# Edits to a nanobody designed against a bacterial DM2 domain-containing protein

The target was a bacterial DM2 domain-containing protein.

Target sequence: MHAPVQPSTELGAVVGNDKLPRSQVISKVWDYIKSNNLQNPENKREIMADDKLKKVFGKDKVTMFEMNKHISAHVKS

Starting nanobody, numbered sequentially along the chain: DVQLVESGGGLVQPGGSLRLSCAASGRTSSIDVMGWFRQAPGKEREFIGAISLFWDHTYYALSEKGRFTISRDNSKNTLYLQMNSLRPEDTAVYYCAAIKNDSDYSDELWTYWGQGTLVTVSS

Predicted structure:
């Protein structure tokens, strides 16, 4: 549960390259999203990917729940 | 497959508290997210909040009022909804729902649903 995970190179551009706890991965992703105003103002459940997040999501827009699935594919224990 | 069973609903006075439970059984390893919805008579189903099981991260609807708290018991595959300072407008059927971990392309995210538990807030 608390074992740290290793981000991929792509996710590392957002959360850093060091191993970190799962809770910190998702927290740092949300910090990035909010600080860069990446939520759709018409539908805040929708994340509008910038160049860095596009490399993680593989698409321009994802729901906040779909985002979690993409991020999970970018970590290794 | 996955079965979700809600419990803990009932009659409560305004200002009271109630804790709802949702027990997940079956192929629970196939679940990414568990969440709570409610539906009052004649109204659309309303998202309350959810927790990502892998990320252990809690999400609340934008209308979050600080009265509801989502938590879970990892050892029992159980999701909780703690409701405080209840009001008559909280009267609704409360549903537990879950998102599968094997689909990243379904716009219909919530695949599993419980039968619901009725909460009535009345003097």
């Amino acid at each position: 549960m608390h074992a740290p995970v290793q981000p991929s190179t792509e996710l590392g551009a957002v959360v850093g390259n060091d191993k970190l706890p799962r809770s910190q991965v998702i927290s740092k992703v949300w910090d990035y999203i909010k600080s860069n105003n990446l939520q759709n103002p018409e539908n805040k459940r929708e994340i509008m990917a910038d160049d860095k997040l596009k490399k993680v999501f593989g698409k321009d827009k994802v729901t906040m729940f779909e985002m979690n699935k993409h991020i999970s594919a970018h970590v290794k224990s | 497959d996955v079965q979700l069973v809600e419990s803990g609903g009932g009659l409560v006075q305004p200002g009271g508290s109630l804790r709802l439970s949702c027990a997940a059984s079956g192929r629970t390893s196939s679940i990414d997210v568990m969440g709570w919805f409610r539906q009052a008579p004649g109204k659309e189903r309303e998202f309350i909040g959810a927790i990502s099981l892998f990320w252990d991260h809690t999400y609340y609807a934008l209308s979050e009022k600080g009265r509801f708290t989502i938590s879970r018991d990892n050892s029992k595959n159980t999701l909780y909804l703690q409701m405080n300072s209840l009001r008559p407008e909280d009267t609704a059927v409360y549903y537990c729902a879950a998102i599968k971990n094997d689909s990243d392309y379904s716009d219909e995210l919530w695949t599993y649903w419980g039968q619901g538990t009725l909460v009535t807030v009345s003097s």

All structures and binding changes were computed predictions, and none was checked by experiment.

## F to E at position 54

Changing F to E at position 54, in the binder's CDR2 loop, left predicted affinity about the same. F54 had rested against target R22 and S72, whereas E54 formed a salt bridge with R22 and a hydrogen bond to S72. These polar interactions may have offset the lost packing. The starting sequence remained the working design.

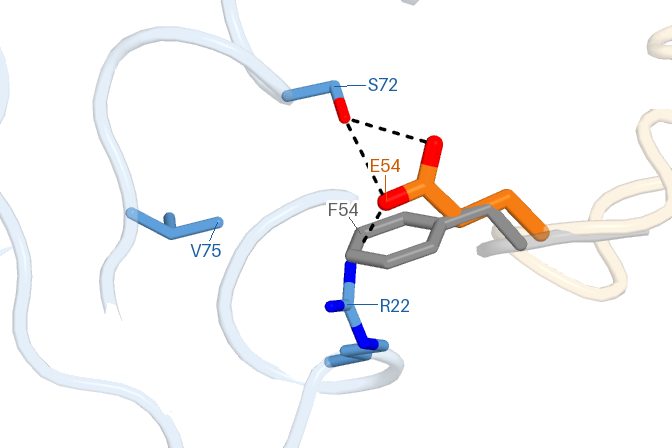
F to E at position 54, with the old side chain in gray, the new one in orange, and target R22, S72 and V75 in blue. The close-ups each come from a single predicted structure, whose polar contacts are dashed; the text goes by what most predictions agree on, which may be fewer bonds.

## N to K at position 101

The calculation neither favored nor disfavored N to K at position 101, in CDR3, and N101 was retained. Its backbone hydrogen bond to target K69 was lost, and the lysine found no lasting partner, suggesting that this bond contributed little.

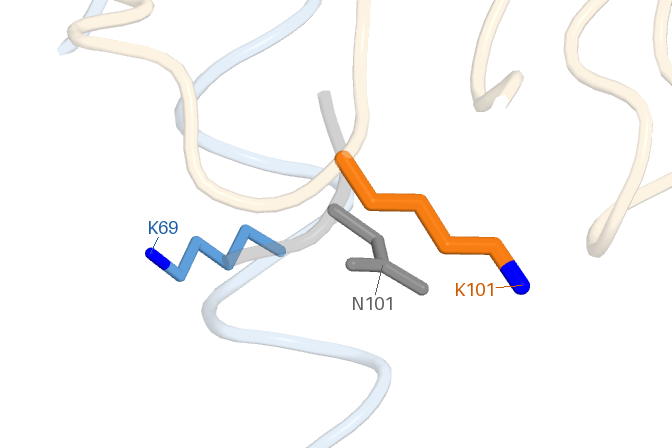
N to K at position 101, with target K69.

## W to F at position 55

With W to F at position 55, in CDR2, the mutant was predicted to bind more tightly and became the working design. W55 had lain against target helix residues R22, V25, I26, N68, I71 and S72. F55 preserved these contacts but gave up target V75 and a hydrogen bond to the N68 backbone. The smaller, nonpolar ring probably fitted this partly hydrophobic pocket more comfortably.

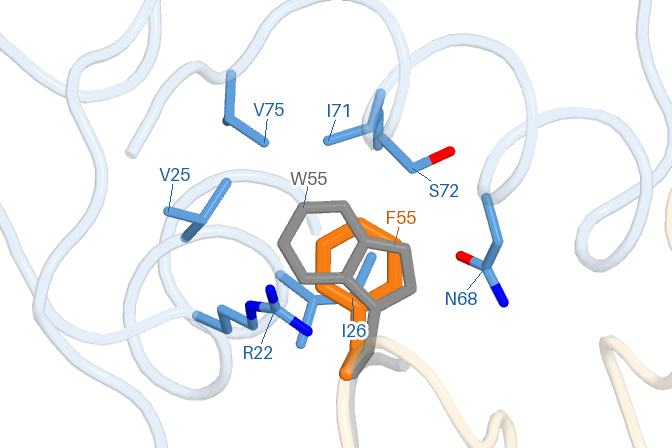
W to F at position 55, among target R22, V25, I26, N68, I71, S72 and V75.

## F to Y at position 55

Predicted affinity fell sharply with F to Y at position 55, so F55 stayed. The mutant could not be placed reliably on the target, leaving its contacts unknown. Tyrosine adds only a hydroxyl, which may have been too bulky or too polar near target V25, I26 and I71.

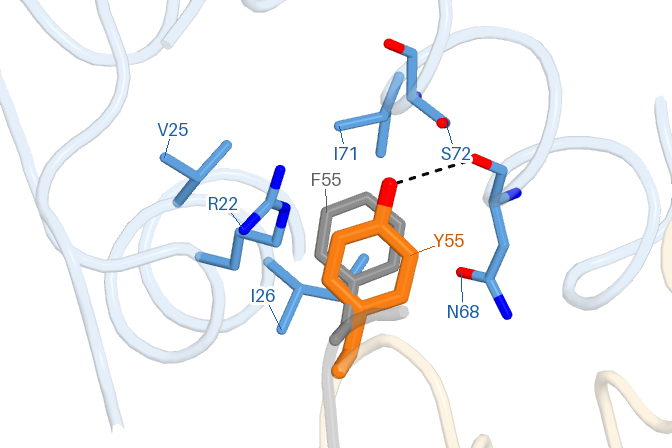
F to Y at position 55, among target R22, V25, I26, N68, I71 and S72.

## F to W at position 55, N to Y at 101 and Y to D at 105

Combining F to W at position 55, N to Y at position 101 and Y to D at position 105 was strongly disfavored by the calculation, and none was kept. No dependable binding mode emerged. In the working design, F55 had occupied the pocket, N101 had grazed target K69, and Y105 in CDR3 had lain against target F65, E66 and K69. Restoring the less favored tryptophan and placing a negative charge near E66 could both have hurt, but the effects were not separated.

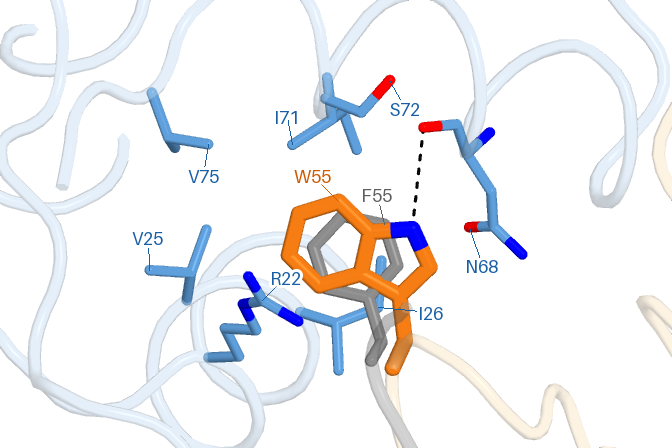
F to W at position 55, among target R22, V25, I26, N68, I71, S72 and V75.

## H to I at position 57

The mutant carrying H to I at position 57, in CDR2, was predicted to bind more weakly and was set aside. Both side chains touched target I26, although binder framework residue L62 lost its contact with target K44. Greater hydrophobicity alone seemed insufficient here, and a flat ring may have suited the surface better than a branched chain.

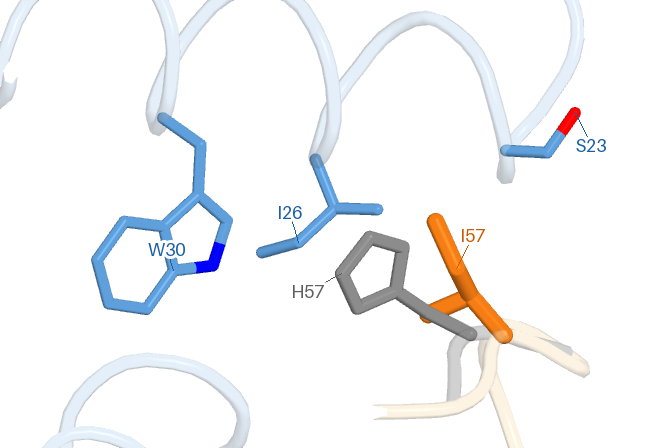
H to I at position 57, with target S23, I26 and W30.

## F to Q at position 54

By the model, F to Q at position 54 made binding far less likely, and F54 was retained. Its ring had covered target R22, S72 and V75, while the mutant had no reliable placement. Glutamine may have sacrificed packing without the compensating salt bridge that glutamate offered. However, glutamate had been tested beside W55, so the comparison was imperfect.

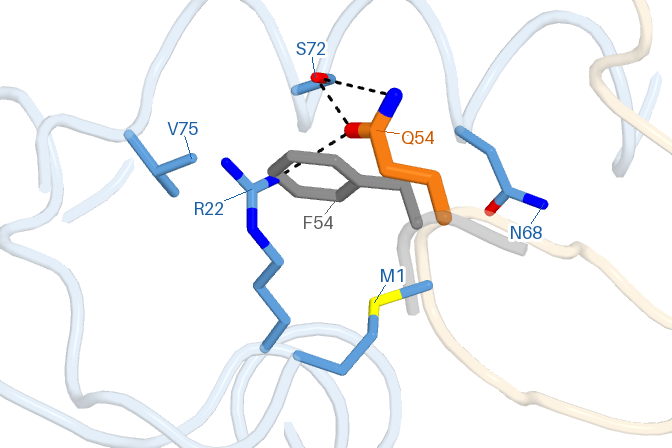
F to Q at position 54, with target R22, N68, S72 and V75.

## V to Y at position 33

Changing V to Y at position 33, in CDR1, gave a mutant far inferior by the score, which was discarded. V33 had packed against target F65, an aromatic residue also contacted by binder F47, Y59 and W110. The new complex was too uncertain to interpret, but a large ring could have crowded this cluster.

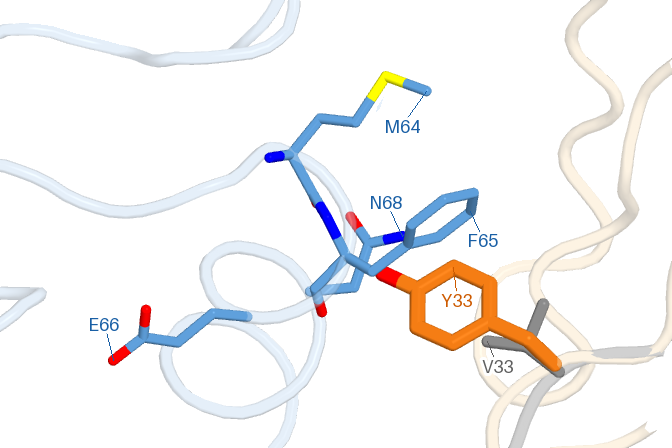
V to Y at position 33, laid onto the earlier design's pose, with target M64, F65, E66 and N68.

## F to D at position 55

A large decrease in predicted affinity followed F to D at position 55, and F55 again stayed. The model found no convincing arrangement for the mutant. Aspartate presumably forfeited the ring's packing against target V25, I26 and I71 while introducing a charge that is costly to bury, even near target R22.

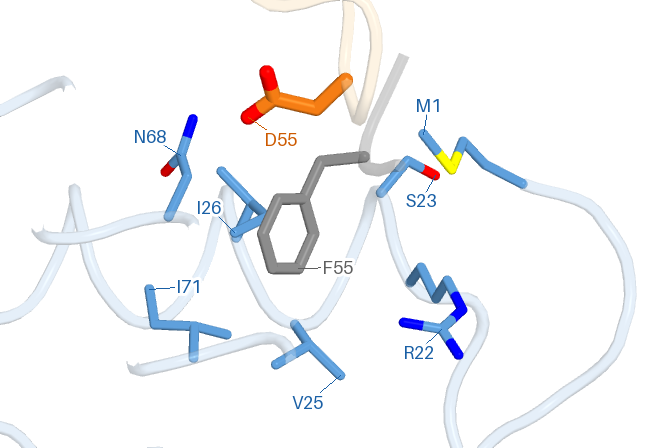
F to D at position 55, among target R22, V25, I26, N68 and I71.

## Y to G at position 59

The calculation heavily disfavored Y to G at position 59, in CDR2, and the edit was dropped. Y59 had packed against target W30, M64 and F65 and hydrogen-bonded to target N68. The mutant's position on the target was unresolved, but glycine has no side chain to replace those interactions and may also have loosened the backbone.

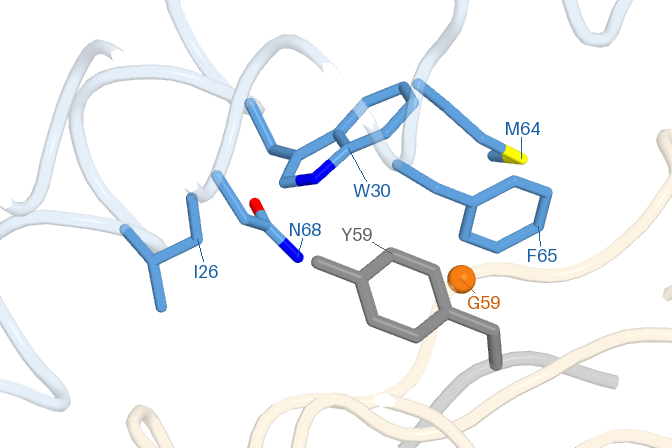
Y to G at position 59, with target W30, M64, F65 and N68.

## I to V at position 99

Predicted binding was essentially unchanged by I to V at position 99, in CDR3, and I99 was kept. Valine, shorter by one carbon, no longer held the contact with target F65. That contact therefore appeared to be a dispensable part of the cluster.

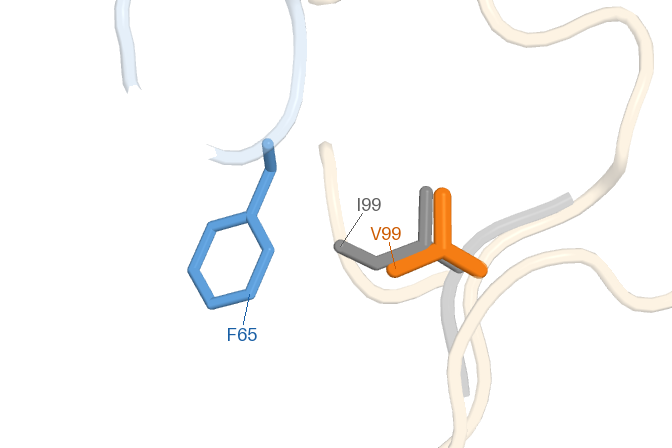
I to V at position 99, with target F65.

## A to V at position 50, S to H at 52 and F to E at 54

Together, the CDR2 edits A to V at position 50, S to H at position 52 and F to E at position 54 made the nanobody much less likely to bind, by the model. None was carried forward, and no trustworthy complex was obtained. Previously, A50 had touched target F65, S52 had brushed target N68, and F54 had covered target R22, S72 and V75. Because E54 alone had been tolerated in the starting design, crowding at position 50 or 52 was plausible, though untested.

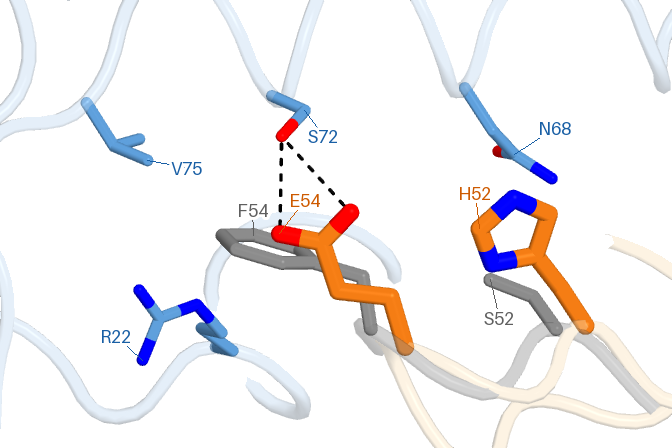
F to E at position 54 and S to H at position 52, with target R22, N68, S72 and V75.

## S to A at position 52, H to Y at 57 and S to D at 103

The mutant with S to A at position 52, H to Y at position 57 and S to D at position 103 was superior by the score and became the working design. A52 settled against target N68, which serine had scarcely reached. Y57 kept the contact with target I26 and extended to W30. Position 103, in CDR3, made no persistent contact before or after. Elsewhere, binder L62 lost target K44 and binder Y105 lost target F65. Improved CDR2 packing was a likely explanation, although no single edit could be credited.

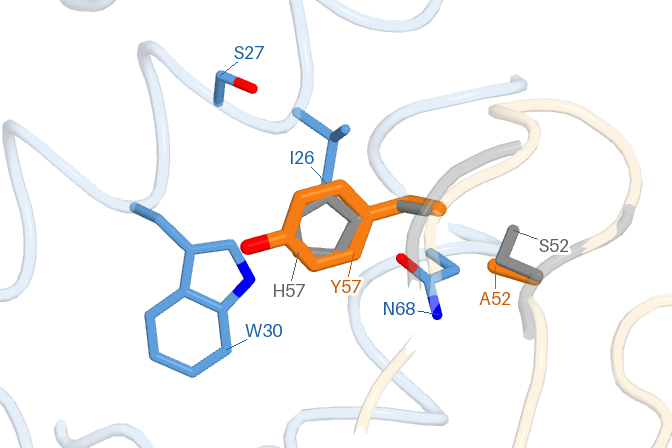
H to Y at position 57 and S to A at position 52, with target I26, S27, W30 and N68.

## I to L at position 31, D to S at 103 and D to L at 107

With I to L at position 31, D to S at position 103 and D to L at position 107, the mutant was predicted to bind far more weakly and was not adopted. Its placement was uncertain. None of these CDR1 and CDR3 residues had consistently touched the target in the working design, so the contacts did not explain the result.

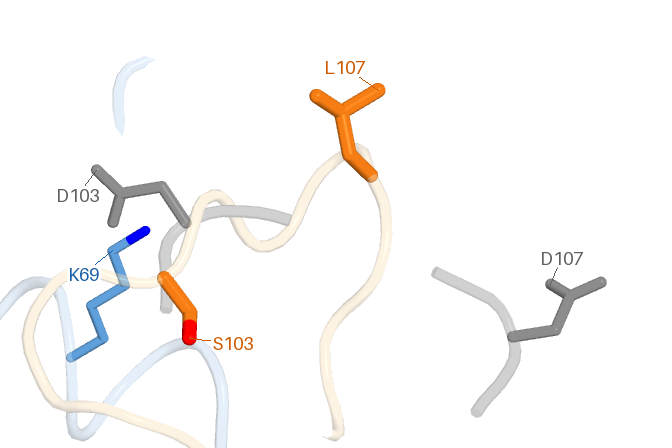
D to S at position 103 and D to L at position 107, with target K69.

## L to E at position 109

Predicted affinity increased with L to E at position 109, in CDR3, and the edit joined the working design. Leucine had touched only target F65. Glutamate kept that contact, formed a salt bridge with target loop residue R45, and both packed against and hydrogen-bonded to target strand residue T63. Its methylene groups apparently preserved the packing while its carboxylate reached polar partners beside the hydrophobic patch.

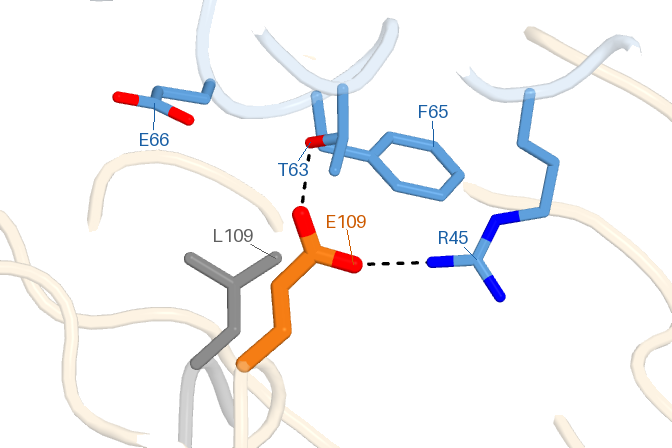
L to E at position 109, with target R45, T63, F65 and E66.

## Y to F at position 59

Changing Y to F at position 59 was strongly disfavored by the calculation, so Y59 stayed. The ring still met target W30, M64 and F65, but the hydrogen bond to target N68 disappeared, as did a backbone hydrogen bond between binder D102 and target K69. Since only the hydroxyl was removed, its bond to N68 appeared important, perhaps for aligning the wider interface.

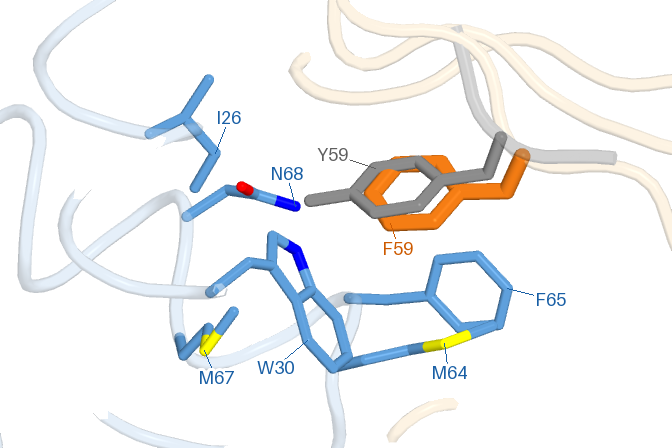
Y to F at position 59, with target W30, M64, F65 and N68.

## Y to I at position 59

Much weaker binding was predicted for Y to I at position 59, which was rejected. Isoleucine retained target M64 and F65 but lost both W30 and the hydrogen bond to N68. Renewed contacts of binder A50 with target F65 and binder L62 with target K44 did not compensate, again suggesting that nonpolar packing alone could not replace tyrosine.

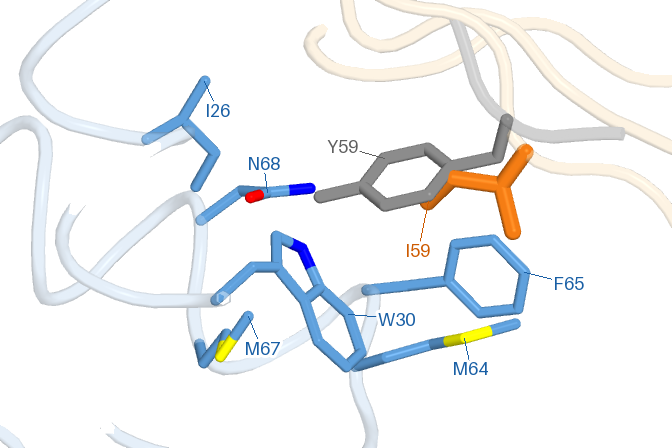
Y to I at position 59, with target W30, M64, F65 and N68.

## Y to L at position 57

The mutant with Y to L at position 57 was markedly inferior by the score, and Y57 was retained. Leucine touched target I26 but no longer reached W30. Binder F55 also lost target V25, while binder A50 regained target F65. As with isoleucine earlier, a branched chain seemed a poor substitute for a ring.

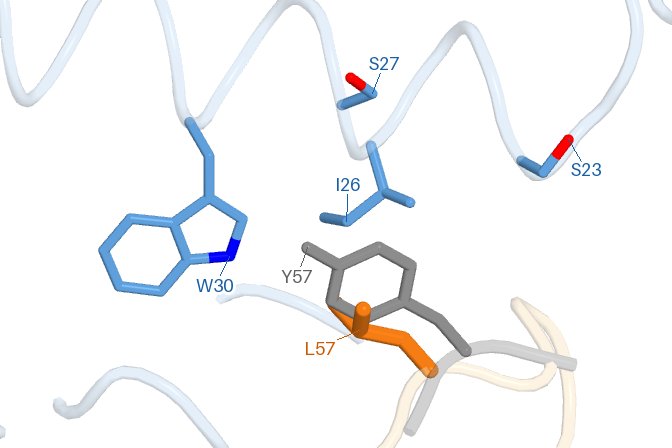
Y to L at position 57, with target S23, I26, S27 and W30.

## The final design and what the predictions favored

The best design carried S to A at position 52, W to F at position 55, H to Y at position 57, S to D at position 103 and L to E at position 109. It was predicted to bind far more tightly than the starting nanobody, with moderate confidence in the modelled interface.

Final sequence: DVQLVESGGGLVQPGGSLRLSCAASGRTSSIDVMGWFRQAPGKEREFIGAIALFFDYTYYALSEKGRFTISRDNSKNTLYLQMNSLRPEDTAVYYCAAIKNDDDYSDEEWTYWGQGTLVTVSS

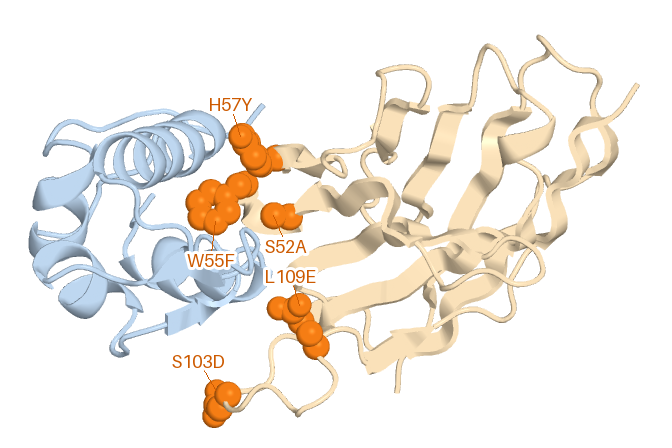
The final complex, with the target in pale blue, the binder in pale orange and side chains differing from the start as orange spheres.

The predictions favored an aromatic CDR2 against the target's helices: F55 in the pocket lined by target V25, I26 and I71, Y57 across target I26 and W30, and Y59 with its hydroxyl bonded to target N68. Phenylalanine suited position 54, where glutamate matched it in the starting design. Around target F65, the favored arrangement combined nonpolar binder residues, including a compact V33, with an acidic side chain at position 109 reaching target R45 and T63.

The predictions argued against larger or charged residues at position 55, branched aliphatic chains at 57, loss of the hydroxyl at 59, glutamine at 54 and a bulky ring at 33. Small residues also appeared preferable at 50 and 52, although that evidence came only from combined edits.